# Nanobody variants against the endonuclease VapC

The target is VapC, a bacterial toxin that cleaves the initiator tRNA, tRNA(fMet). The site is a largely helical surface where hydrophobic side chains lie among polar and charged ones.

Target sequence: MYLVDTNVWLELLLLQERATEVRRFLQSVDADQLTMTEFALNSIGLITSKLRKEEVFEAFISDILEDSAVRRICLSAFDHAYQYVAAERNGLVLVSFDADFDKTDMKRKTPADLLESGFL

Starting nanobody (VHH): QVQLVESGGGLVQPGGSLRLSCAASGIRILFQDVGWYRQAPGKQRELVARSIFGGKPDYADSVKGRFTISRDNDKSTVYLQMNSLKPEDTAVYYCNIETYSPRSGETVDSWGQGTQVTVSS

A model of the two together, with the target as the first chain:
């Protein structure tokens, strides 16, 4: 079970440098193993709107809502503490590109880490 | 085990329409690359349309504006709406799902049995 952070979703949706890494990770995991916070969903919407890419968000939300396999959880709205707490309380592996989590007890993973580990 | 079953093929007159369906079992298609290929007798299999998560559909030049790929992720079903059909669209149409295997480090293709589309006056 994986908690997928906002920046992982955005890397793919905005076709950034690591988009292929994210796509391969998502294609390697059953969708019902994935969780995201409602805060992450809202953040994706805000960011895509600021970039005038509303149709990207509309397609994303349509796909995610149509298939209810990806879990959504509602927690407090604090950034790193929110993701850290969500992963801890729900027994989830945090998947994030944010290295600031390496300062915590949390052992965050990148999509590349999981693809290489044979854990998938 | 991934299994793909195409349906909706048949005989149609030029200018007509058909809708192909591909039911996938053993896999959720939400994040997978899904598509339609076709093969006419004596020709190589060619991409017709591809749908990916997080991107725009991709179409062969010969079908742009006439064919539309779509999917119902909840039902794990892929569709190809074919309008303004021409005799050159005559082929066996195959559904494809492409996944990634981290164990092999390669993409893995799953194919259906194909459905015949014949456009003839």
């Amino acid at each position: 079970m994986y908690l997928v952070d906002t920046n992982v979703w955005l890397e793919l949706l905005l076709l950034q440098e690591r988009a292929t890494e994210v796509r391969r990770f998502l294609q390697s995991v059953d969708a019902d193993q994935l969780t995201m916070t409602e805060f992450a969903l809202n953040s994706i919407g805000l960011i895509t709107s600021k970039l005038r890419k509303e149709e990207v968000f509309e397609a994303f939300i349509s796909d995610i809502l149509e298939d209810s396999a990806v879990r959504r959880i509602c927690l407090s709205a604090f950034d790193h503490a929110y993701q850290y707490v969500a992963a801890e309380r729900n027994g989830l592996v945090l998947v994030s590109f944010d290295a600031d989590f390496d300062k915590t007890d949390m052992k965050r993973k990148t999509p590349a880490d999981l693809l290489e580990s044979g854990f998938l | 085990q991934v299994q793909l079953v195409e349906s909706g093929g048949g005989l149609v007159q030029p200018g007509g329409s058909l809708r192909l369906s591909c039911a996938a079992s053993g896999i959720r298609i939400l994040f997978q690359d899904v598509g339609w290929y076709r093969q006419a007798p004596g020709k190589q299999r060619e991409l017709v349309a591809r749908s990916i998560f997080g991107g725009k559909p991709d179409y062969a030049d010969s079908v742009k504006g006439r064919f539309t790929i779509s999917r119902d992720n909840d039902k794990s079903t892929v569709y190809l709406q074919m309008n303004s059909l021409k005799p050159e669209d005559t082929a066996v149409y195959y559904c494809n799902i492409e996944t990634y295997s981290p164990r092999s480090g390669e993409t893995v293709d799953s194919w259906g049995q194909g459905t015949q589309v014949t456009v003839s006056s």

All structures and binding outcomes here are computed, not measured. Numbering runs sequentially along each chain rather than by an antibody scheme. Every mutation is in the binder, and each variant is compared with the baseline, the best design so far.

## 1. Positions 31, 33 and 100

The predicted verdict on Phe31→Ile, Asp33→Leu and Tyr100→Phe is greatly reduced binding. In the baseline, CDR1's Phe31 sits against target Trp9, Leu26, Ala31, Leu34 and Val70, Asp33 hydrogen-bonds to target Gln27, and CDR3's Tyr100 rests on target Arg24 and Leu115. The variant has no reliable pose, so the cause cannot be traced. The starting design stays.

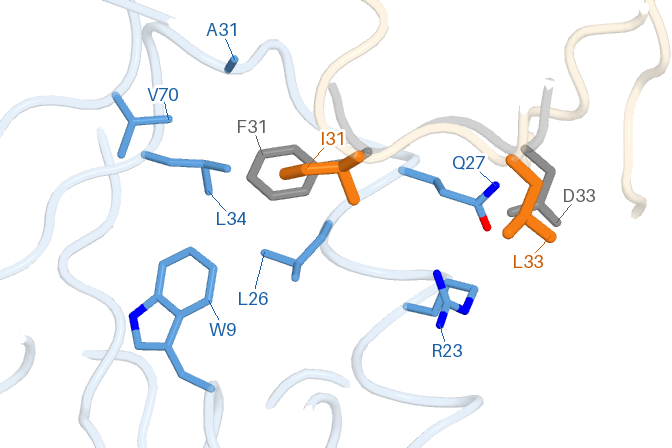
Phe31→Ile and Asp33→Leu near target Trp9, Leu26 and Gln27, with old side chains gray, new ones orange and target residues blue. Throughout, dashed lines are the polar contacts of just the one model drawn; the description keeps to bonds found in a majority of the models.

## 2. Positions 54 and 107

Against the baseline, Gly54→Ala with Thr107→Glu is predicted to bind better. In CDR2, Gly54 only grazes target Leu13, whereas alanine meets target Phe60 and makes a backbone hydrogen bond to target Asp63. In CDR3, the previously unengaged position 107 now forms salt bridges with target Arg23 and Arg24.

A methyl beside an aromatic ring and an acid beside two arginines are both plausible gains, even though the binder's Gln32 and Asp33 loosen from target Gln27. Both mutations enter the baseline.

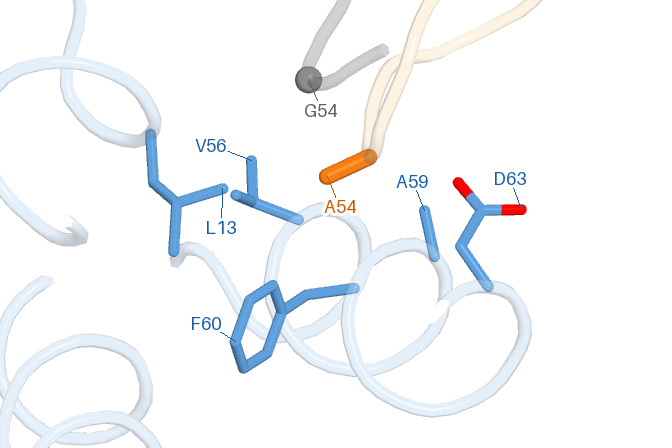
Gly54→Ala beside target Leu13, Phe60 and Asp63.

## 3. Positions 31, 33, 53 and 100

For binding, Phe31→Ser, Asp33→Glu, Phe53→Tyr and Tyr100→Asp are together predicted to be very harmful. CDR2's Phe53 normally nestles among target Trp9, Leu12, Phe60, Asp63 and Ile64. The variant adds a hydroxyl to that ring and removes the rings at 31 and 100. Lost hydrophobic packing is a reasonable guess, but no dependable pose confirms it. The baseline is unchanged.

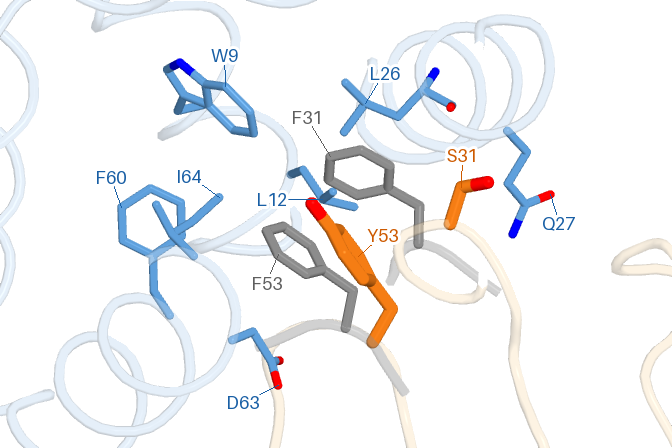
Phe53→Tyr and Phe31→Ser laid onto the earlier pose, near target Trp9, Leu26 and Phe60.

## 4. Positions 28, 32, 106 and 108

Upon Arg28→Thr, Gln32→Ala, Glu106→Gly and Val108→Ile, the complex is predicted to form less readily. CDR1's Arg28 gives up a salt bridge with target Asp67 and contact with target Ala69. The other three positions contribute little contact before or after. Elsewhere, the binder's Leu30 leaves target Asp67 while Phe31 gains neighbors, so no single cause stands out. None of the four is kept.

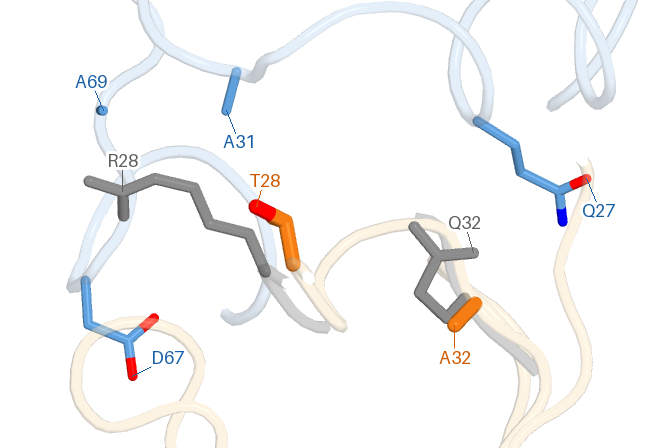
Arg28→Thr and Gln32→Ala near target Gln27, Asp67 and Ala69.

## 5. Positions 32, 53 and 100

Gln32→Ser, Phe53→Tyr and Tyr100→Thr are evaluated together, and the computed call is strongly unfavorable. The model cannot place this variant with confidence. Gln32 has little contact to lose, so suspicion falls on the hydroxyl at 53, amid mostly nonpolar neighbors, and the missing ring at 100. The baseline stands.

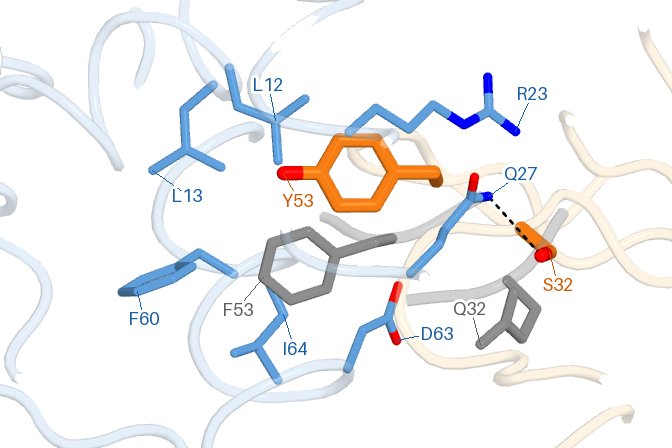
Phe53→Tyr and Gln32→Ser near target Leu12, Gln27 and Phe60.

## 6. Positions 33, 55, 99 and 101

Consider Asp33→Ser, Gly55→Arg, Thr99→Ser and Ser101→Asp, which together are predicted to improve binding. Gly55 merely brushes target Ala59, but arginine hydrogen-bonds to the backbone of target Leu12 and Leu13 and lies against target Leu15. Its long side chain and guanidinium group suit exposed backbone carbonyls.

The other three mutations add no contacts, making Arg55 the likeliest contributor, though it is not tested alone. The gain comes despite the binder's Arg28 losing its salt bridge with target Asp67. All four carry forward.

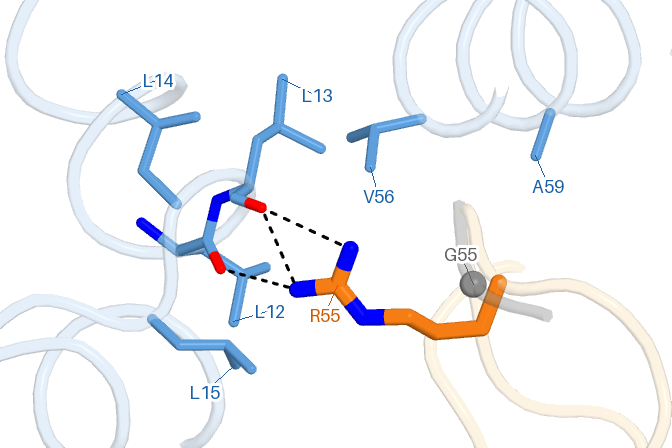
Gly55→Arg beside target Leu12, Leu13 and Leu15.

## 7. Positions 30, 32 and 107

The modelled verdict on Leu30→Trp, Gln32→Thr and Glu107→Thr is sharply reduced binding. Threonine at 107 forfeits the salt bridges to target Arg23 and Arg24. The bulky Trp30 keeps target Asp67 but trades Asp63 for Ala31 and Ala69, and the binder's Phe31 slips off target Trp9. Position 32 stays marginal. Either lost charge pairing or disturbed CDR1 packing could account for the drop, and the variant is set aside.

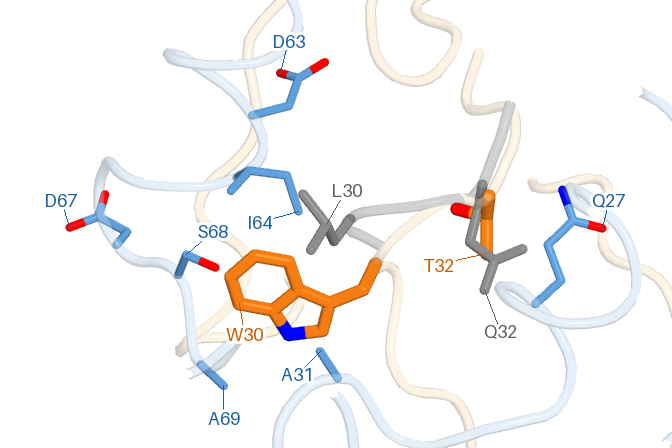
Leu30→Trp and Gln32→Thr near target Gln27, Asp63 and Asp67.

## 8. Positions 30, 54 and 102

Relative to the baseline, Leu30→Lys, Ala54→Arg and Pro102→His come out far worse in predicted binding. In the baseline, Leu30 touches target Asp63 and Asp67, Ala54 fits against target Phe60, and Pro102 rests on target Ser28. Positive charges might seem suited to those aspartates, but no convincing pose emerges. Crowding at 54 is one possibility. The baseline is retained.

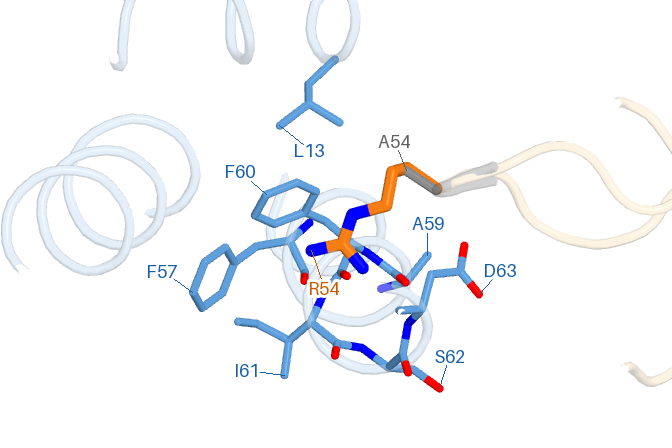
Ala54→Arg laid onto the earlier pose, beside target Ala59, Phe60 and Asp63.

## 9. Positions 31 and 52

For binding, Phe31→Ile with Ile52→Lys is expected to be harmful. Isoleucine keeps target Leu26 and the backbone hydrogen bond to target Gln27, but no longer reaches target Trp9 or Leu34. Lys52, like the isoleucine it replaces, scarcely meets target Asp63. This suggests that position 31 needs the reach of a phenyl ring as well as hydrophobicity. Neither mutation is adopted.

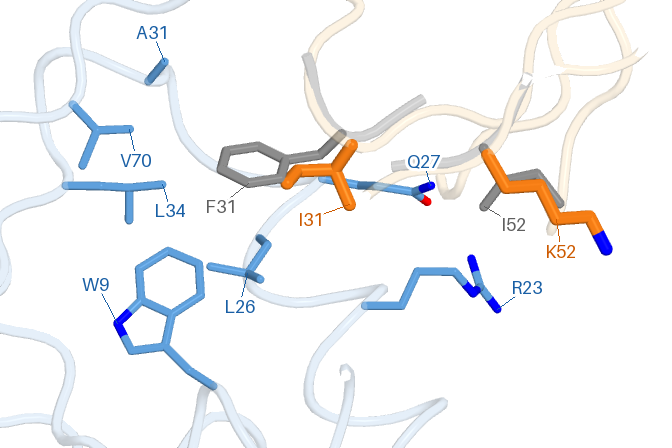
Phe31→Ile and Ile52→Lys, with target Trp9, Leu26 and Leu34.

## 10. Positions 53 and 100

Upon Phe53→Trp and Tyr100→Phe, the modelled complex forms far less readily. Trp53 adds target Leu13 and Leu26 to its neighbors and loses Ile64. Phe100 preserves tyrosine's packing on target Arg24 and Gln27 and its backbone hydrogen bond to Gln27. These contacts do not explain so large a drop, and touching more residues need not mean a better fit. The baseline holds.

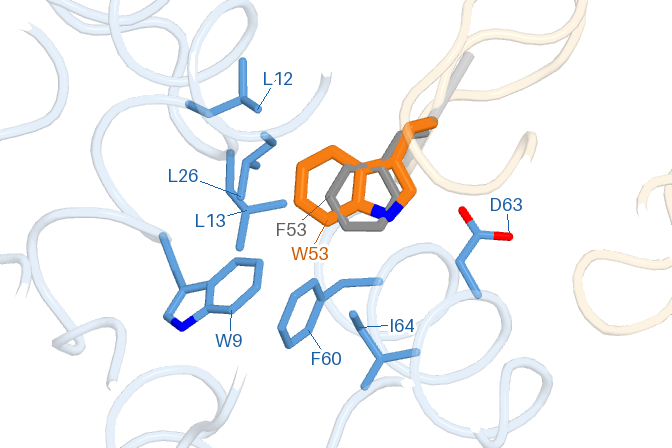
Phe53→Trp among target Trp9, Leu12, Leu13 and Phe60.

## 11. Positions 99 and 100

Ser99→Pro and Tyr100→Ser are assessed as a pair, and the predicted call is strongly unfavorable. Pro99 has no stable contact, and Ser100 only skims target Arg24 and Gln27. The binder's Pro102 also leaves target Ser28, and Glu107 loses both salt bridges. The missing ring, proline's backbone constraint or both may unsettle CDR3 as a whole. The pair is dropped.

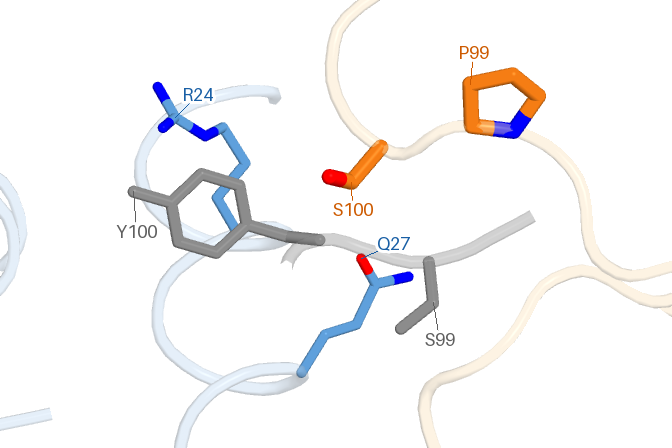
Tyr100→Ser and Ser99→Pro near target Arg24 and Gln27, with the old binder laid onto the new pose.

## 12. Positions 52 and 100

Consider Ile52→Val with Tyr100→Leu, which is predicted to worsen binding. Position 52 remains peripheral. Leu100 keeps the backbone hydrogen bond to target Gln27, but its packing moves from target Arg24 and Gln27 to Arg23 and Arg24. The binder's Glu107 again loses both salt bridges, suggesting that residue 100 helps position the rest of CDR3. The baseline stays.

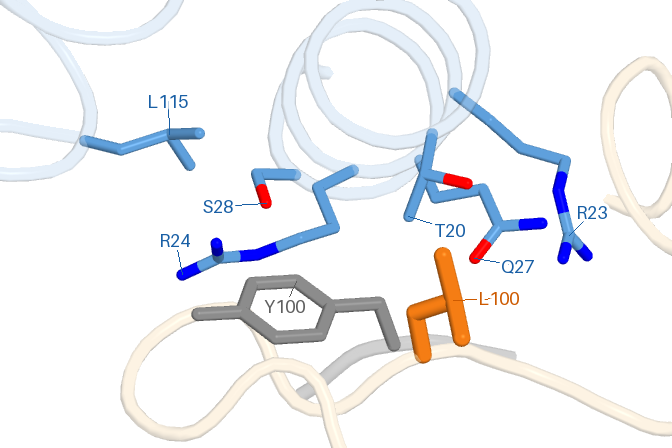
Tyr100→Leu beside target Arg23, Arg24 and Gln27.

## 13. Positions 28 and 32

The computed verdict on Arg28→Ser and Gln32→Asn is essentially unchanged binding. Arg28 is by now only loosely in contact, so serine sacrifices little. Asn32 gains a hydrogen bond to target Gln27 while the binder's Tyr100 loses its backbone bond to that residue, perhaps an even trade. Neither mutation is carried forward.

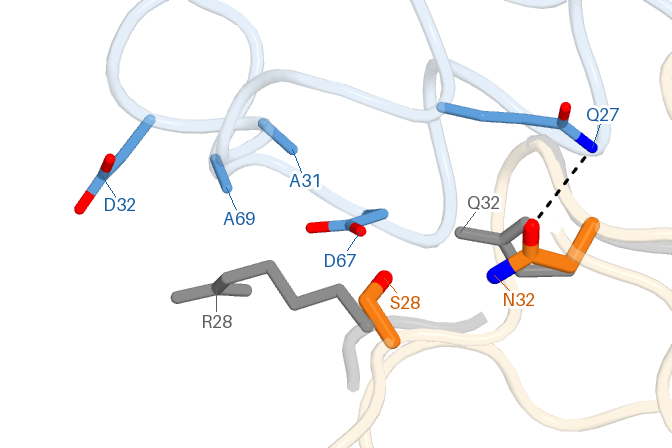
Arg28→Ser and Gln32→Asn near target Gln27, Asp32 and Asp67.

## 14. Positions 52, 56 and 99

Against the baseline, Ile52→Val, Lys56→Pro and Ser99→Asp are predicted to bind better. Lys56's salt bridge with target Glu55 gives way to simple packing by proline, while positions 52 and 99 stay at the fringe. The contacts do not account for the gain, though proline might stiffen CDR2 in a useful shape. Val52's presence here also points to Leu100 as the likelier problem in variant 12. All three join the baseline.

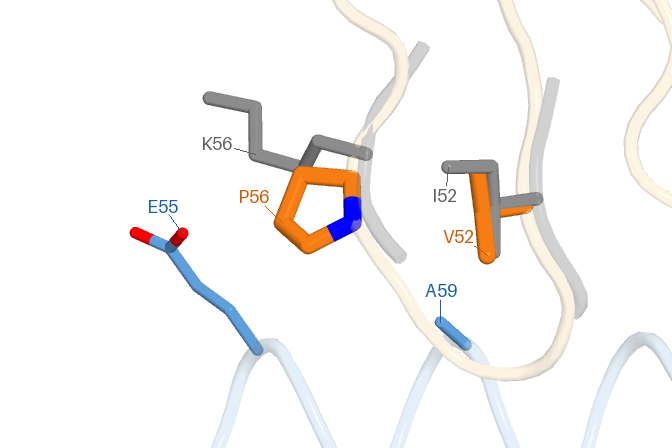
Lys56→Pro and Ile52→Val, with target Glu55 and Ala59.

## 15. Positions 31 and 52

For binding, Phe31→Tyr with Val52→Ala is predicted to be very harmful. Tyr31 keeps target Leu26 and gains Ile64, but loses Trp9 and Leu34, and its backbone hydrogen bond moves from target Gln27 to Arg23. Ala52 remains marginal. In CDR2, Phe53 also leaves target Trp9, and Arg55 loses its bond to target Leu12. The hydroxyl may suit this nonpolar patch poorly, shifting both loops. The baseline is kept.

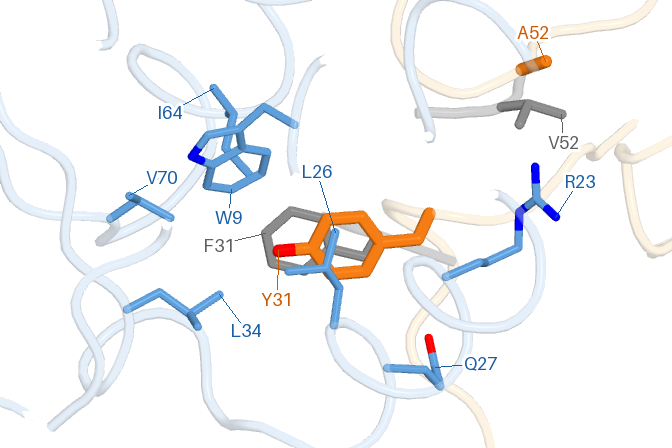
Phe31→Tyr and Val52→Ala, with target Trp9, Arg23, Leu26 and Leu34.

## The resulting design

Variant 14 is the best overall, with a confidently modelled interface and predicted binding far better than the start. It carries Asp33→Ser, Ile52→Val, Gly54→Ala, Gly55→Arg, Lys56→Pro, Thr99→Asp, Ser101→Asp and Thr107→Glu.

Final sequence: QVQLVESGGGLVQPGGSLRLSCAASGIRILFQSVGWYRQAPGKQRELVARSVFARPPDYADSVKGRFTISRDNDKSTVYLQMNSLKPEDTAVYYCNIEDYDPRSGEEVDSWGQGTQVTVSS

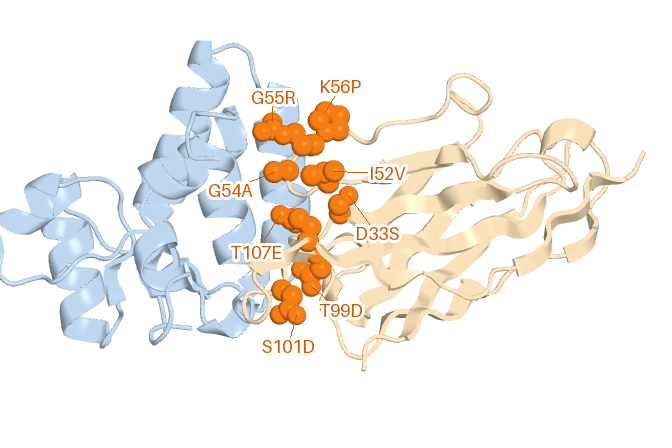
The final complex, with the target pale blue, the binder pale orange and side chains that differ from the start as orange spheres.

## What this target wants

The predictions favor phenylalanine at binder positions 31 and 53, covering the hydrophobic patch of target Trp9, Leu12, Leu26, Leu34, Phe60 and Ile64. Beside them, they favor a small alanine at 54 against target Phe60, arginine at 55 reaching the backbone of target Leu12 and Leu13, and proline at 56. In CDR3, they favor tyrosine at 100 on target Arg24 and Gln27, and glutamate at 107 paired with target Arg23 and Arg24.

Every variant that replaces the binder's Phe31, Phe53 or Tyr100 is predicted to bind worse, even with another aromatic residue. Bulky or charged replacements for its Leu30 and Ala54, and anything that breaks the Glu107 salt bridges, also look best avoided. Salt bridges from binder positions 28 and 56 appear dispensable. Because mutations always come in groups, these preferences for individual residues remain inferences.